# Reshaping a Minibinder Against Prophage PssSM-01

The starting design is a 79-residue helical minibinder set against a protein of prophage PssSM-01, from Pseudomonadaceae.

Target sequence, possibly one domain of the protein: MKEGDESQALNEELLAIAQAFLARHEGDGWIDDQVLFCRAVKHLVSIDVPMHLAQRLVSHAYGVLKSSHDRRRLDISASSETVAVVTDPANGLTWAVPVGLIVKYVINSPANRKLRLVEP

Starting binder: SNPFLSIFFIIVYDLLEYLDKGGDISKAKRIVNSLYNYFVKYKKELEEEGLSEEIEDLNGELRGGILSVYDRIEELESQ

Here is the predicted structure of the unmutated complex.
């Protein structure tokens, strides 16, 4: 069931807000990507956007922003459900990265493990 | 920064752009379904280790990216 045109227009406006926030703050050279993402989500929550919608909107906006600055591209025709093929068009280099490893090492990053080691 | 997080967002954005340019919805579904299945798998493993709260913001980033692709697919299928 579709929402009305007002719900779509609101989501598009909120996406534009997320994009502007990310673009305004991406030049701060000491902010890593995780901190920037979390701040953008909190910004949307501060203007009464529900957390799950804020996460979806910021994730979409973040991917747009990073794609505009990261020259690497997904070669969709060479990719599959198990292997992502990423190319750098400037030099033609190609990587075949298992999709499971991408997710695994995002989730199991050293930063997350540092927090665990501090607690016991 | 985490180089795998950068690759994850390359996948999300390029799937969205591919869909916007009339790309094959079934191919995009297969790739995003694989991302989602691995996300569920590794999130469950962290929950069993008692670490889910330490990574909740990161889990939101991954879930949000995956859902943005699903939202676009649903829009296209409803046209």
């Amino acid at each position: 069931m579709k929402e009305g045109d007002e719900s779509q227009a609101l989501n598009e406006e909120l996406l534009a807000i997320a994009q502007a926030f990310l673009a305004r703050h991406e030049g701060d050279g000491w902010i890593d990507d995780q901190v920037l993402f979390c701040r953008a989500v909190k910004h949307l929550v501060s203007i009464d956007v529900p957390m799950h919608l804020a996460q979806r909107l910021v994730s979409h906006a973040y991917g747009v922003l990073k794609s505009s600055h990261d020259r690497r591209r997904l070669d969709i025709s060479a990719s599959s459900e198990t292997v992502a093929v990423v190319t750098d068009p400037a030099n033609g280099l190609t990587w075949a990265v298992p999709v499971g490893l991408i997710v695994k090492y995002v989730i199991n990053s050293p930063a997350n493990r540092k927090l665990r080691l501090v607690e016991p | 920064s985490n180089p795998f997080l950068s690759i994850f967002f390359i996948i999300v954005y390029d799937l969205l752009e591919y869909l916007d340019k009339g790309g094959d919805i079934s191919k995009a579904k297969r790739i995003v379904n694989s991302l989602y299945n691995y996300f569920v798998k590794y999130k469950k493993e962290l929950e069993e280790e008692g670490l889910s709260e330490e990574i909740e913001d990161l889990n939101g980033e991954l879930r949000g990216g995956i859902l943005s692709v699903y939202d676009r697919i649903e829009e296209l299928e409803s046209q």

The binder's first helix runs from F4, on target I102 and Y105, to I10, I11 and D14, gathered around target loop residue L74. Its second helix covers the largely hydrophobic target stretch from V99 to I107, and its fourth meets target F37, R56, S59 and H60.

Every structure and outcome here comes from computer prediction, not from an experiment. Each round mutates the parent sequence, meaning the best design so far.

## F9→L and Y42→L

Binder F9 rests on target F37 and Y62, and binder Y42 on target V103, K104 and I107. What happens when both rings become leucine?

The modelled interaction gets much weaker, and the pair is discarded. L42 keeps the tyrosine's partners, while L9 holds Y62 but loses F37. Leucine may fill the space less well, though either mutation could be responsible.

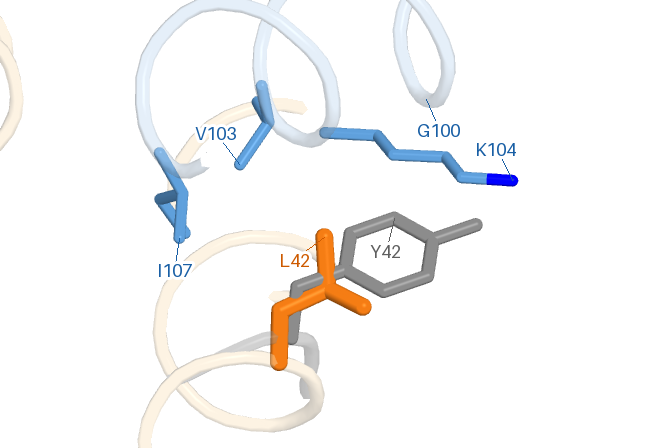
Binder Y42→L, with the old side chain gray, the new one orange, and target G100, V103, K104 and I107 blue. Here and below, any dashes link polar atoms that lie close in one sampled model; only those that persist from model to model count as bonds in the text.

## Y42→Q

How does polar glutamine fare in place of binder Y42, against target V103, K104 and I107?

The mutation is computed to be about neutral, so the parent sequence keeps tyrosine. Q42 reaches the same residues, suggesting that this position can cover the target helix without an aromatic ring.

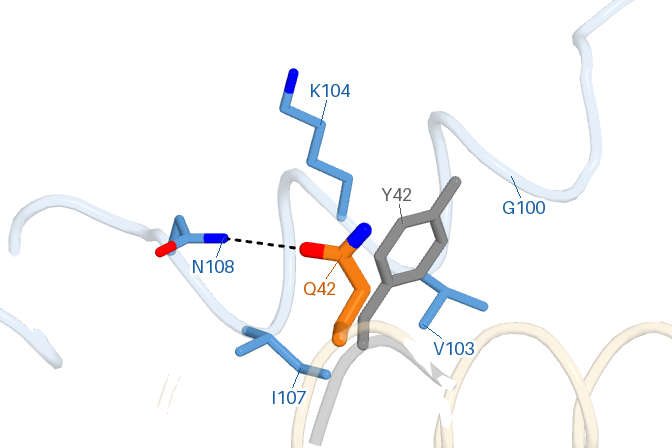
Binder Y42→Q beside target V103, K104, I107 and N108.

## I10→S

Binder I10 lies along the target loop at D70, R72, R73 and L74. What does a small polar residue do in such charged surroundings?

Serine is computed to be unfavorable and is dropped. It hydrogen-bonds to target R71 but gives up the isoleucine's partners. Even charged residues offer nonpolar carbon to pack against, and the new bond probably cannot repay the lost packing.

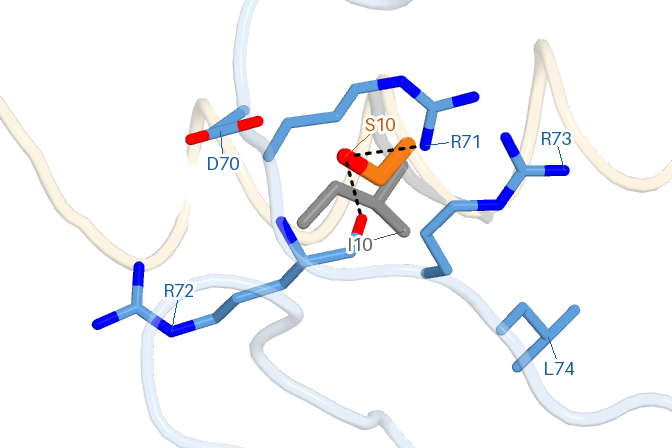
Binder I10→S at the target loop from D70 to L74.

## I10→W and I11→F

Next to binder I10 on that loop, binder I11 touches target L74 and A84. What if both become aromatic?

The modelled interaction gets weaker, so both isoleucines stay. F11 adds target V99 and I102, but W10 keeps only D70 and R72. Poor fit of the bulky tryptophan may outweigh the added packing, although the two mutations are not separated here.

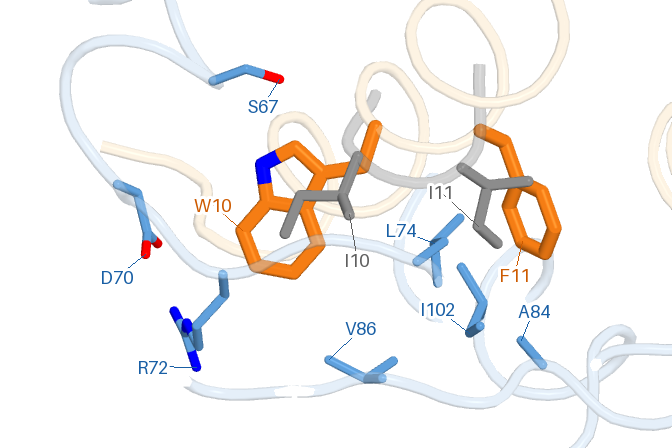
Binder I10→W and I11→F among target D70, R72, L74, A84 and I102.

## F4→L and L62→M

Binder F4 sits against target I102 and Y105, and binder L62 against target V106 and I107. How does this patch respond to two swaps that stay hydrophobic?

The pair is computed to be strongly unfavorable and is not kept. M62 retains its neighbors, whereas L4 loses I102. The phenyl ring's reach may matter, but methionine's greater flexibility could also carry a cost.

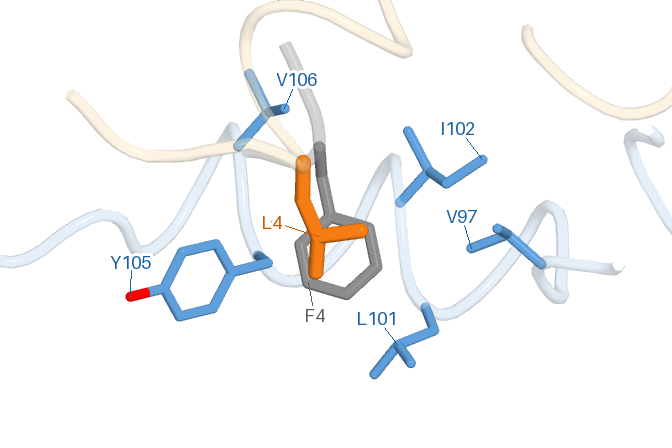
Binder F4→L near target L101, I102, Y105 and V106.

## D14→H and E61→F

Binder D14 contacts target R73 and hydrogen-bonds to the L74 backbone, while binder E61 leans on target F37. What comes of replacing both acids with rings?

The modelled interaction hardly changes, and the parent sequence stands. H14 trades the backbone bond for one to R73. F61 lies against target F37, S59 and Y62. Each substitution may be tolerated, or a gain may cancel a loss.

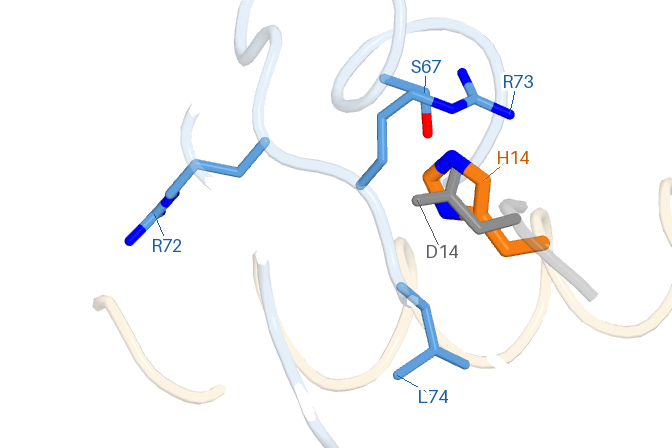
Binder D14→H beside target S67, R72, R73 and L74.

## L5→I and R30→A

Binder L5 touches target V106, and binder R30 only grazes target E81. What follows from moving a branch in the first and trimming the second?

Together they are computed to be unfavorable, and neither is retained. Both positions keep their contacts, which leaves the result largely unexplained. Small shifts elsewhere, such as binder I11 leaving target A84, might contribute.

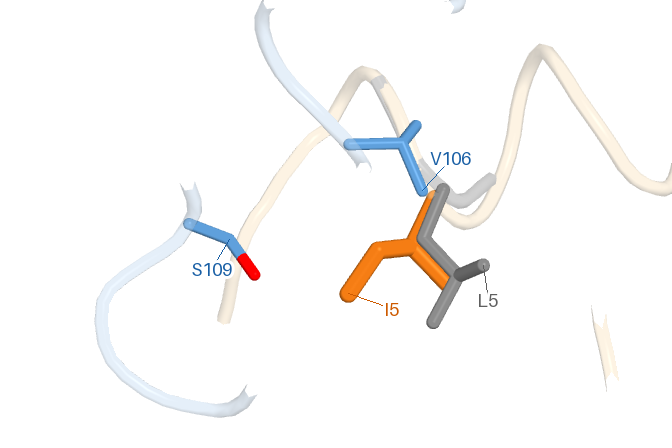
Binder L5→I near target V106 and S109.

## N2→W and S34→Q

Binder N2 brushes target Y105, V106 and S109, and binder S34 hydrogen-bonds to the backbone of target E81. How do larger side chains fare here?

The modelled interaction gets far weaker, leaving the parent sequence unchanged. The binder can no longer be placed reliably, so its new contacts are unknown. Glutamine may be too long for serine's backbone bond, or tryptophan may crowd its site.

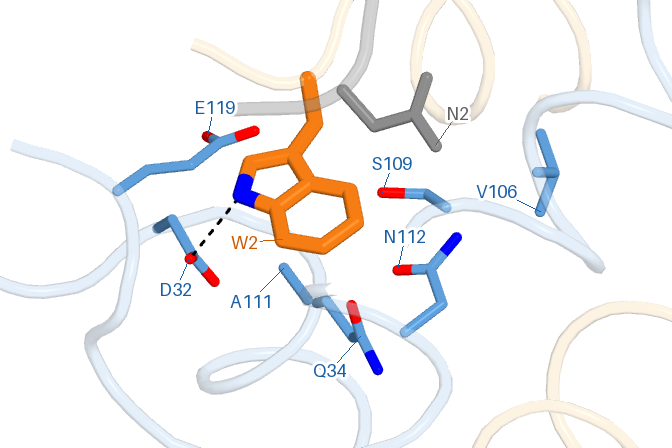
Binder N2→W with target Q34, V106, S109 and N112.

## S34→Y and G60→N

Suppose binder S34, bonded to target E81, becomes tyrosine, while binder G60, just within reach of target Q55, becomes asparagine. Which way does the prediction move?

This pair is computed to be strongly unfavorable and is set aside. Again no dependable arrangement emerges. Both variants that enlarge position 34 share this result, suggesting limited room beside E81, though each carries a second mutation.

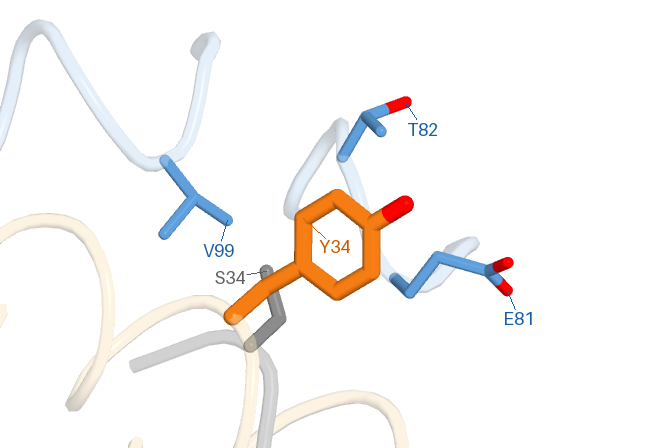
Binder S34→Y with target E81, T82 and V99.

## L51→I and S68→A

Binder L51, in a loop, has no lasting target contact, and binder S68 rests on target H60. What do two such modest substitutions do?

The modelled interaction gets stronger, and both enter the parent sequence. I51 now meets target R116, while A68 leaves H60 and only skims target R56. Binder E61 also gains a hydrogen bond to target Q34. The new contacts or alanine's preference for helices could explain the gain, but neither mutation is tested alone.

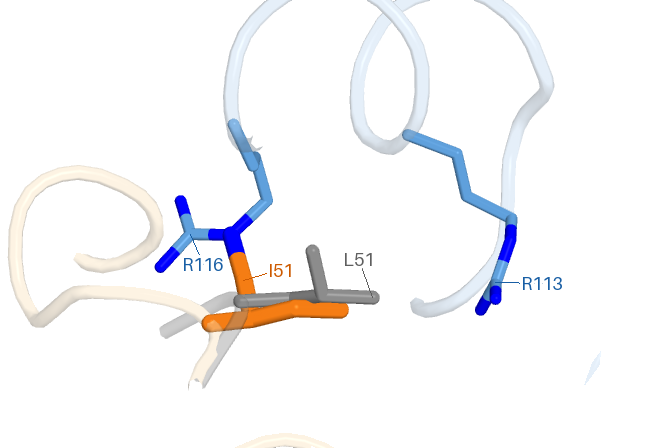
Binder L51→I near target R113 and R116.

## Y42→Q and I51→W

Binder Y42 now covers target G100, V103, K104 and I107, and binder I51 touches target R116. What happens with glutamine at the first site and tryptophan at the second?

The computed effect is roughly neutral, and neither is adopted. Q42 keeps all but G100, and W51 finds no consistent partner. Position 51's contact with R116 therefore seems dispensable, a reason for caution in crediting it with the previous gain.

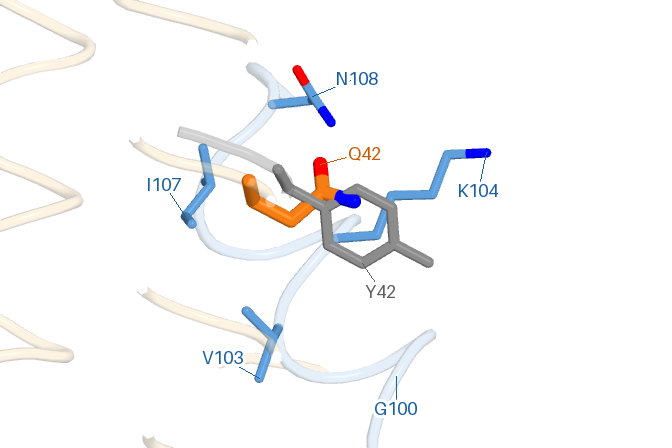
Binder Y42→Q alongside target G100, V103, K104 and I107.

## I10→W and S52→D

In this parent sequence, binder I10 lies on target R72 and R73, while binder S52 has no regular partner. How does tryptophan fare when paired with a new loop aspartate?

The modelled interaction gets much weaker, and the pair is rejected. The binder's placement is too uncertain to read contacts. Since every replacement of I10 has accompanied a loss, tryptophan is the likelier cause.

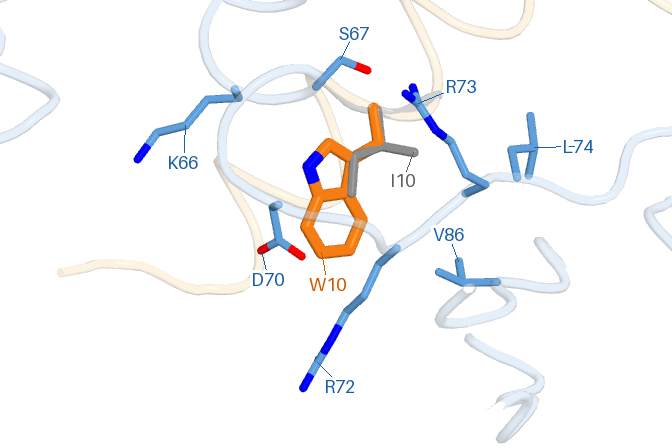
Binder I10→W with target D70, R72, R73 and L74.

## S52→D and E61→L

Binder E61 touches target F37 and V106 and hydrogen-bonds to target Q34 and, through its own backbone, S59. What if it becomes leucine while the unengaged binder S52 becomes aspartate?

The modelled interaction stays about level, so the parent sequence holds. D52 grazes target R116. L61 loses Q34 and V106 but packs against target F37, S59 and Y62, keeping its backbone bond. Position 61 apparently needs no charge, and the tolerance of D52 here points further toward W10 in the preceding round.

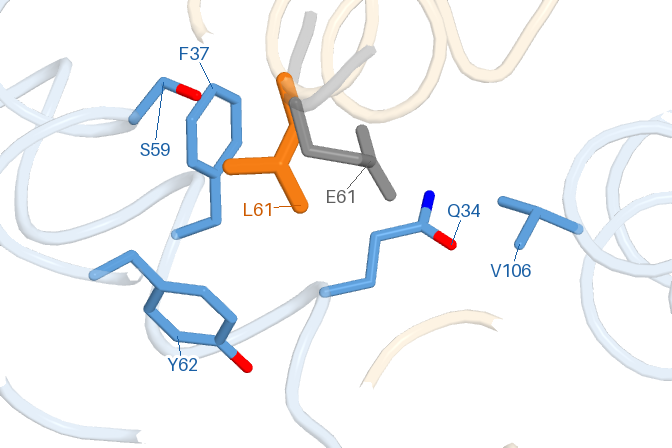
Binder E61→L among target Q34, F37, S59, Y62 and V106.

## L35→E and L67→Y

Binder L35 presses against target V99, and binder L67 against target R56. What results from making one acidic and the other aromatic?

The combination is computed to be highly unfavorable, and both leucines remain. No trustworthy bound structure results. Burying a charge against valine is a plausible cause, though tyrosine could also crowd R56.

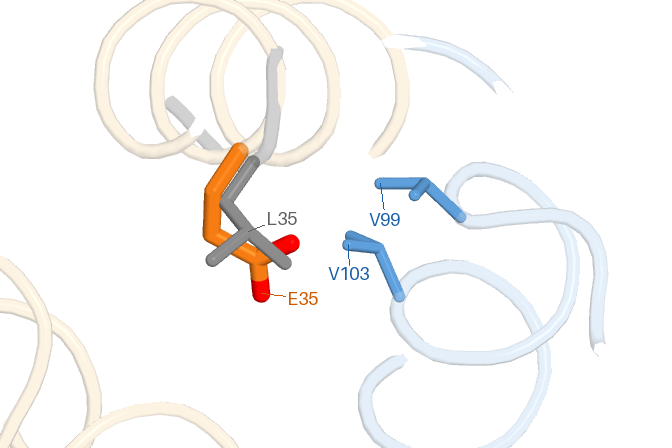
Binder L35→E, overlaid on the parent's pose, beside target V99 and V103.

## A68→L

Binder A68 makes only glancing contact with target R56. What does a longer hydrophobic side chain do there?

Leucine is computed to be favorable and joins the parent sequence. It spans target R56, S59 and H60, neighbors on one face of a helix. This lone mutation earns the credit, probably because it fills space that alanine leaves open while still suiting the binder's own helix.

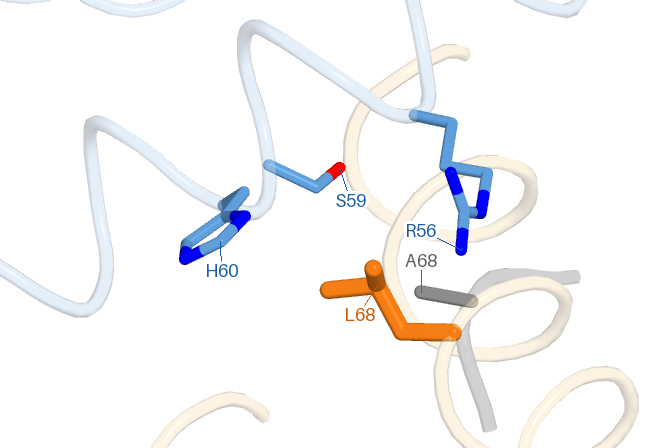
Binder A68→L beside target R56, S59 and H60.

## I55→D and L62→Y

Binder I55 has no persistent contact with the target, while binder L62 nestles against target V106 and I107. How do aspartate and tyrosine fare in their places?

The modelled interaction gets far weaker, and both are dropped. D55 still has no target partner, and Y62 exchanges I107 for target V103. Tyrosine may fit poorly, or aspartate may disturb the binder's own packing, which interface contacts would not reveal.

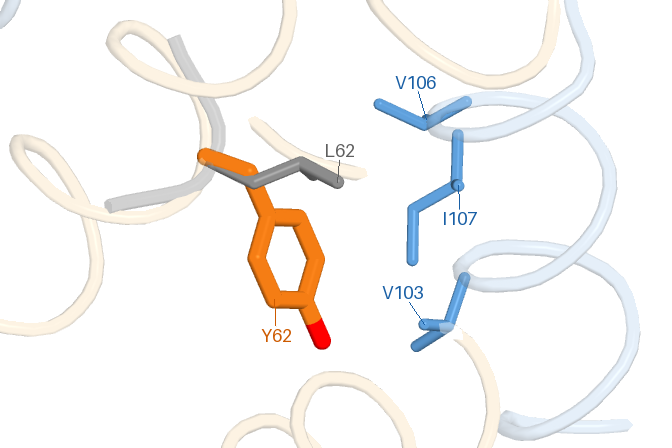
Binder L62→Y against target V103, V106 and I107.

## I11→V and F39→L

Binder I11 contacts target L74 and A84, and binder F39 lightly touches target V103 and I107. What is the effect of shrinking both?

The pair is computed to be unfavorable, so the parent sequence is unchanged. V11 keeps L74 but loses A84, while L39 remains marginal to the interface. Valine may be too short, although losing F39 could also loosen the binder internally.

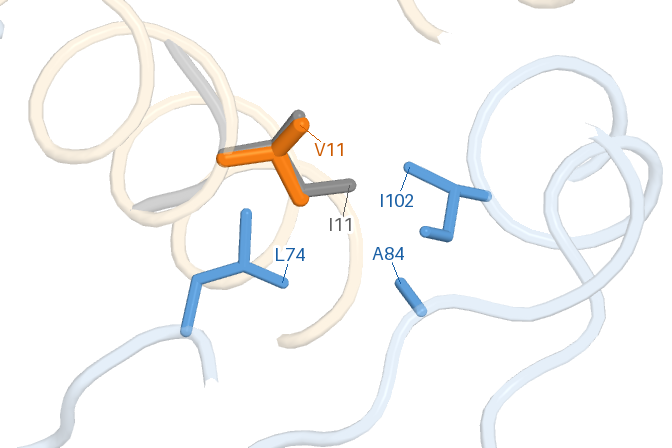
Binder I11→V near target L74, A84 and I102.

## Y13→F and D57→E

Binder Y13 lies over target G63 and hydrogen-bonds to the target S59 backbone, while binder D57 just brushes target C38 and M51. What happens on removing the hydroxyl and lengthening the acid?

The modelled interaction gets stronger, and both mutations are kept. F13 gives up the bond but rests on target H60, G63 and V64. E57 packs against M51, despite approaching the like charge of target E119. Better packing plausibly outweighs these costs, though each mutation's share is unknown.

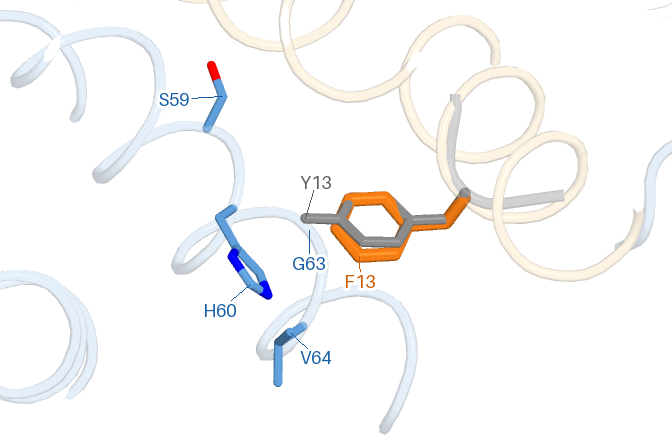
Binder Y13→F with target S59, H60, G63 and V64.

## What this target wants from a binder

The best design overall carries Y13→F, L51→I, D57→E and S68→L, the last reached through alanine. Its modelled interaction is far stronger than the starting design's, and its interface is predicted with confidence.

Final binder: SNPFLSIFFIIVFDLLEYLDKGGDISKAKRIVNSLYNYFVKYKKELEEEGISEEIEELNGELRGGILLVYDRIEELESQ

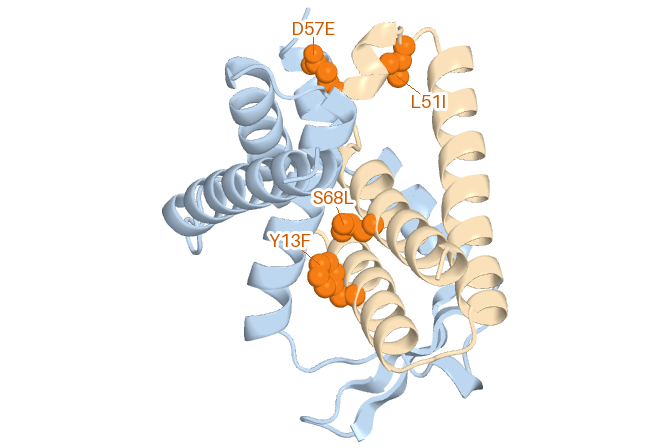
The whole final complex, with the target pale blue, the binder pale orange, and side chains that differ from the start as orange spheres.

The predictions favor hydrophobic side chains sized to three target surfaces. Binder F4, L35, Y38 and L62 cover the target helix from V99 to I107. Isoleucines at binder positions 10 and 11 fit around target L74. Binder F9, F13 and L68 line the target helix from R56 to V64, where leucine at 68 is the one gain traced to a single mutation.

Polar contacts frame this packing. The small binder S34 bonds to the target E81 backbone, binder D14 and E17 form salt bridges with target R73, and binder D71 pairs with target R56. There appears to be latitude for glutamine at binder position 42, histidine at 14 and hydrophobic residues at 61, and some freedom at loop positions 51 and 52.

The predictions disfavor serine at binder position 10, and probably tryptophan too. On the less certain evidence of paired mutations, they also argue against shrinking F4, F9 or I11, enlarging S34, replacing L62, or putting acids at L35 or I55.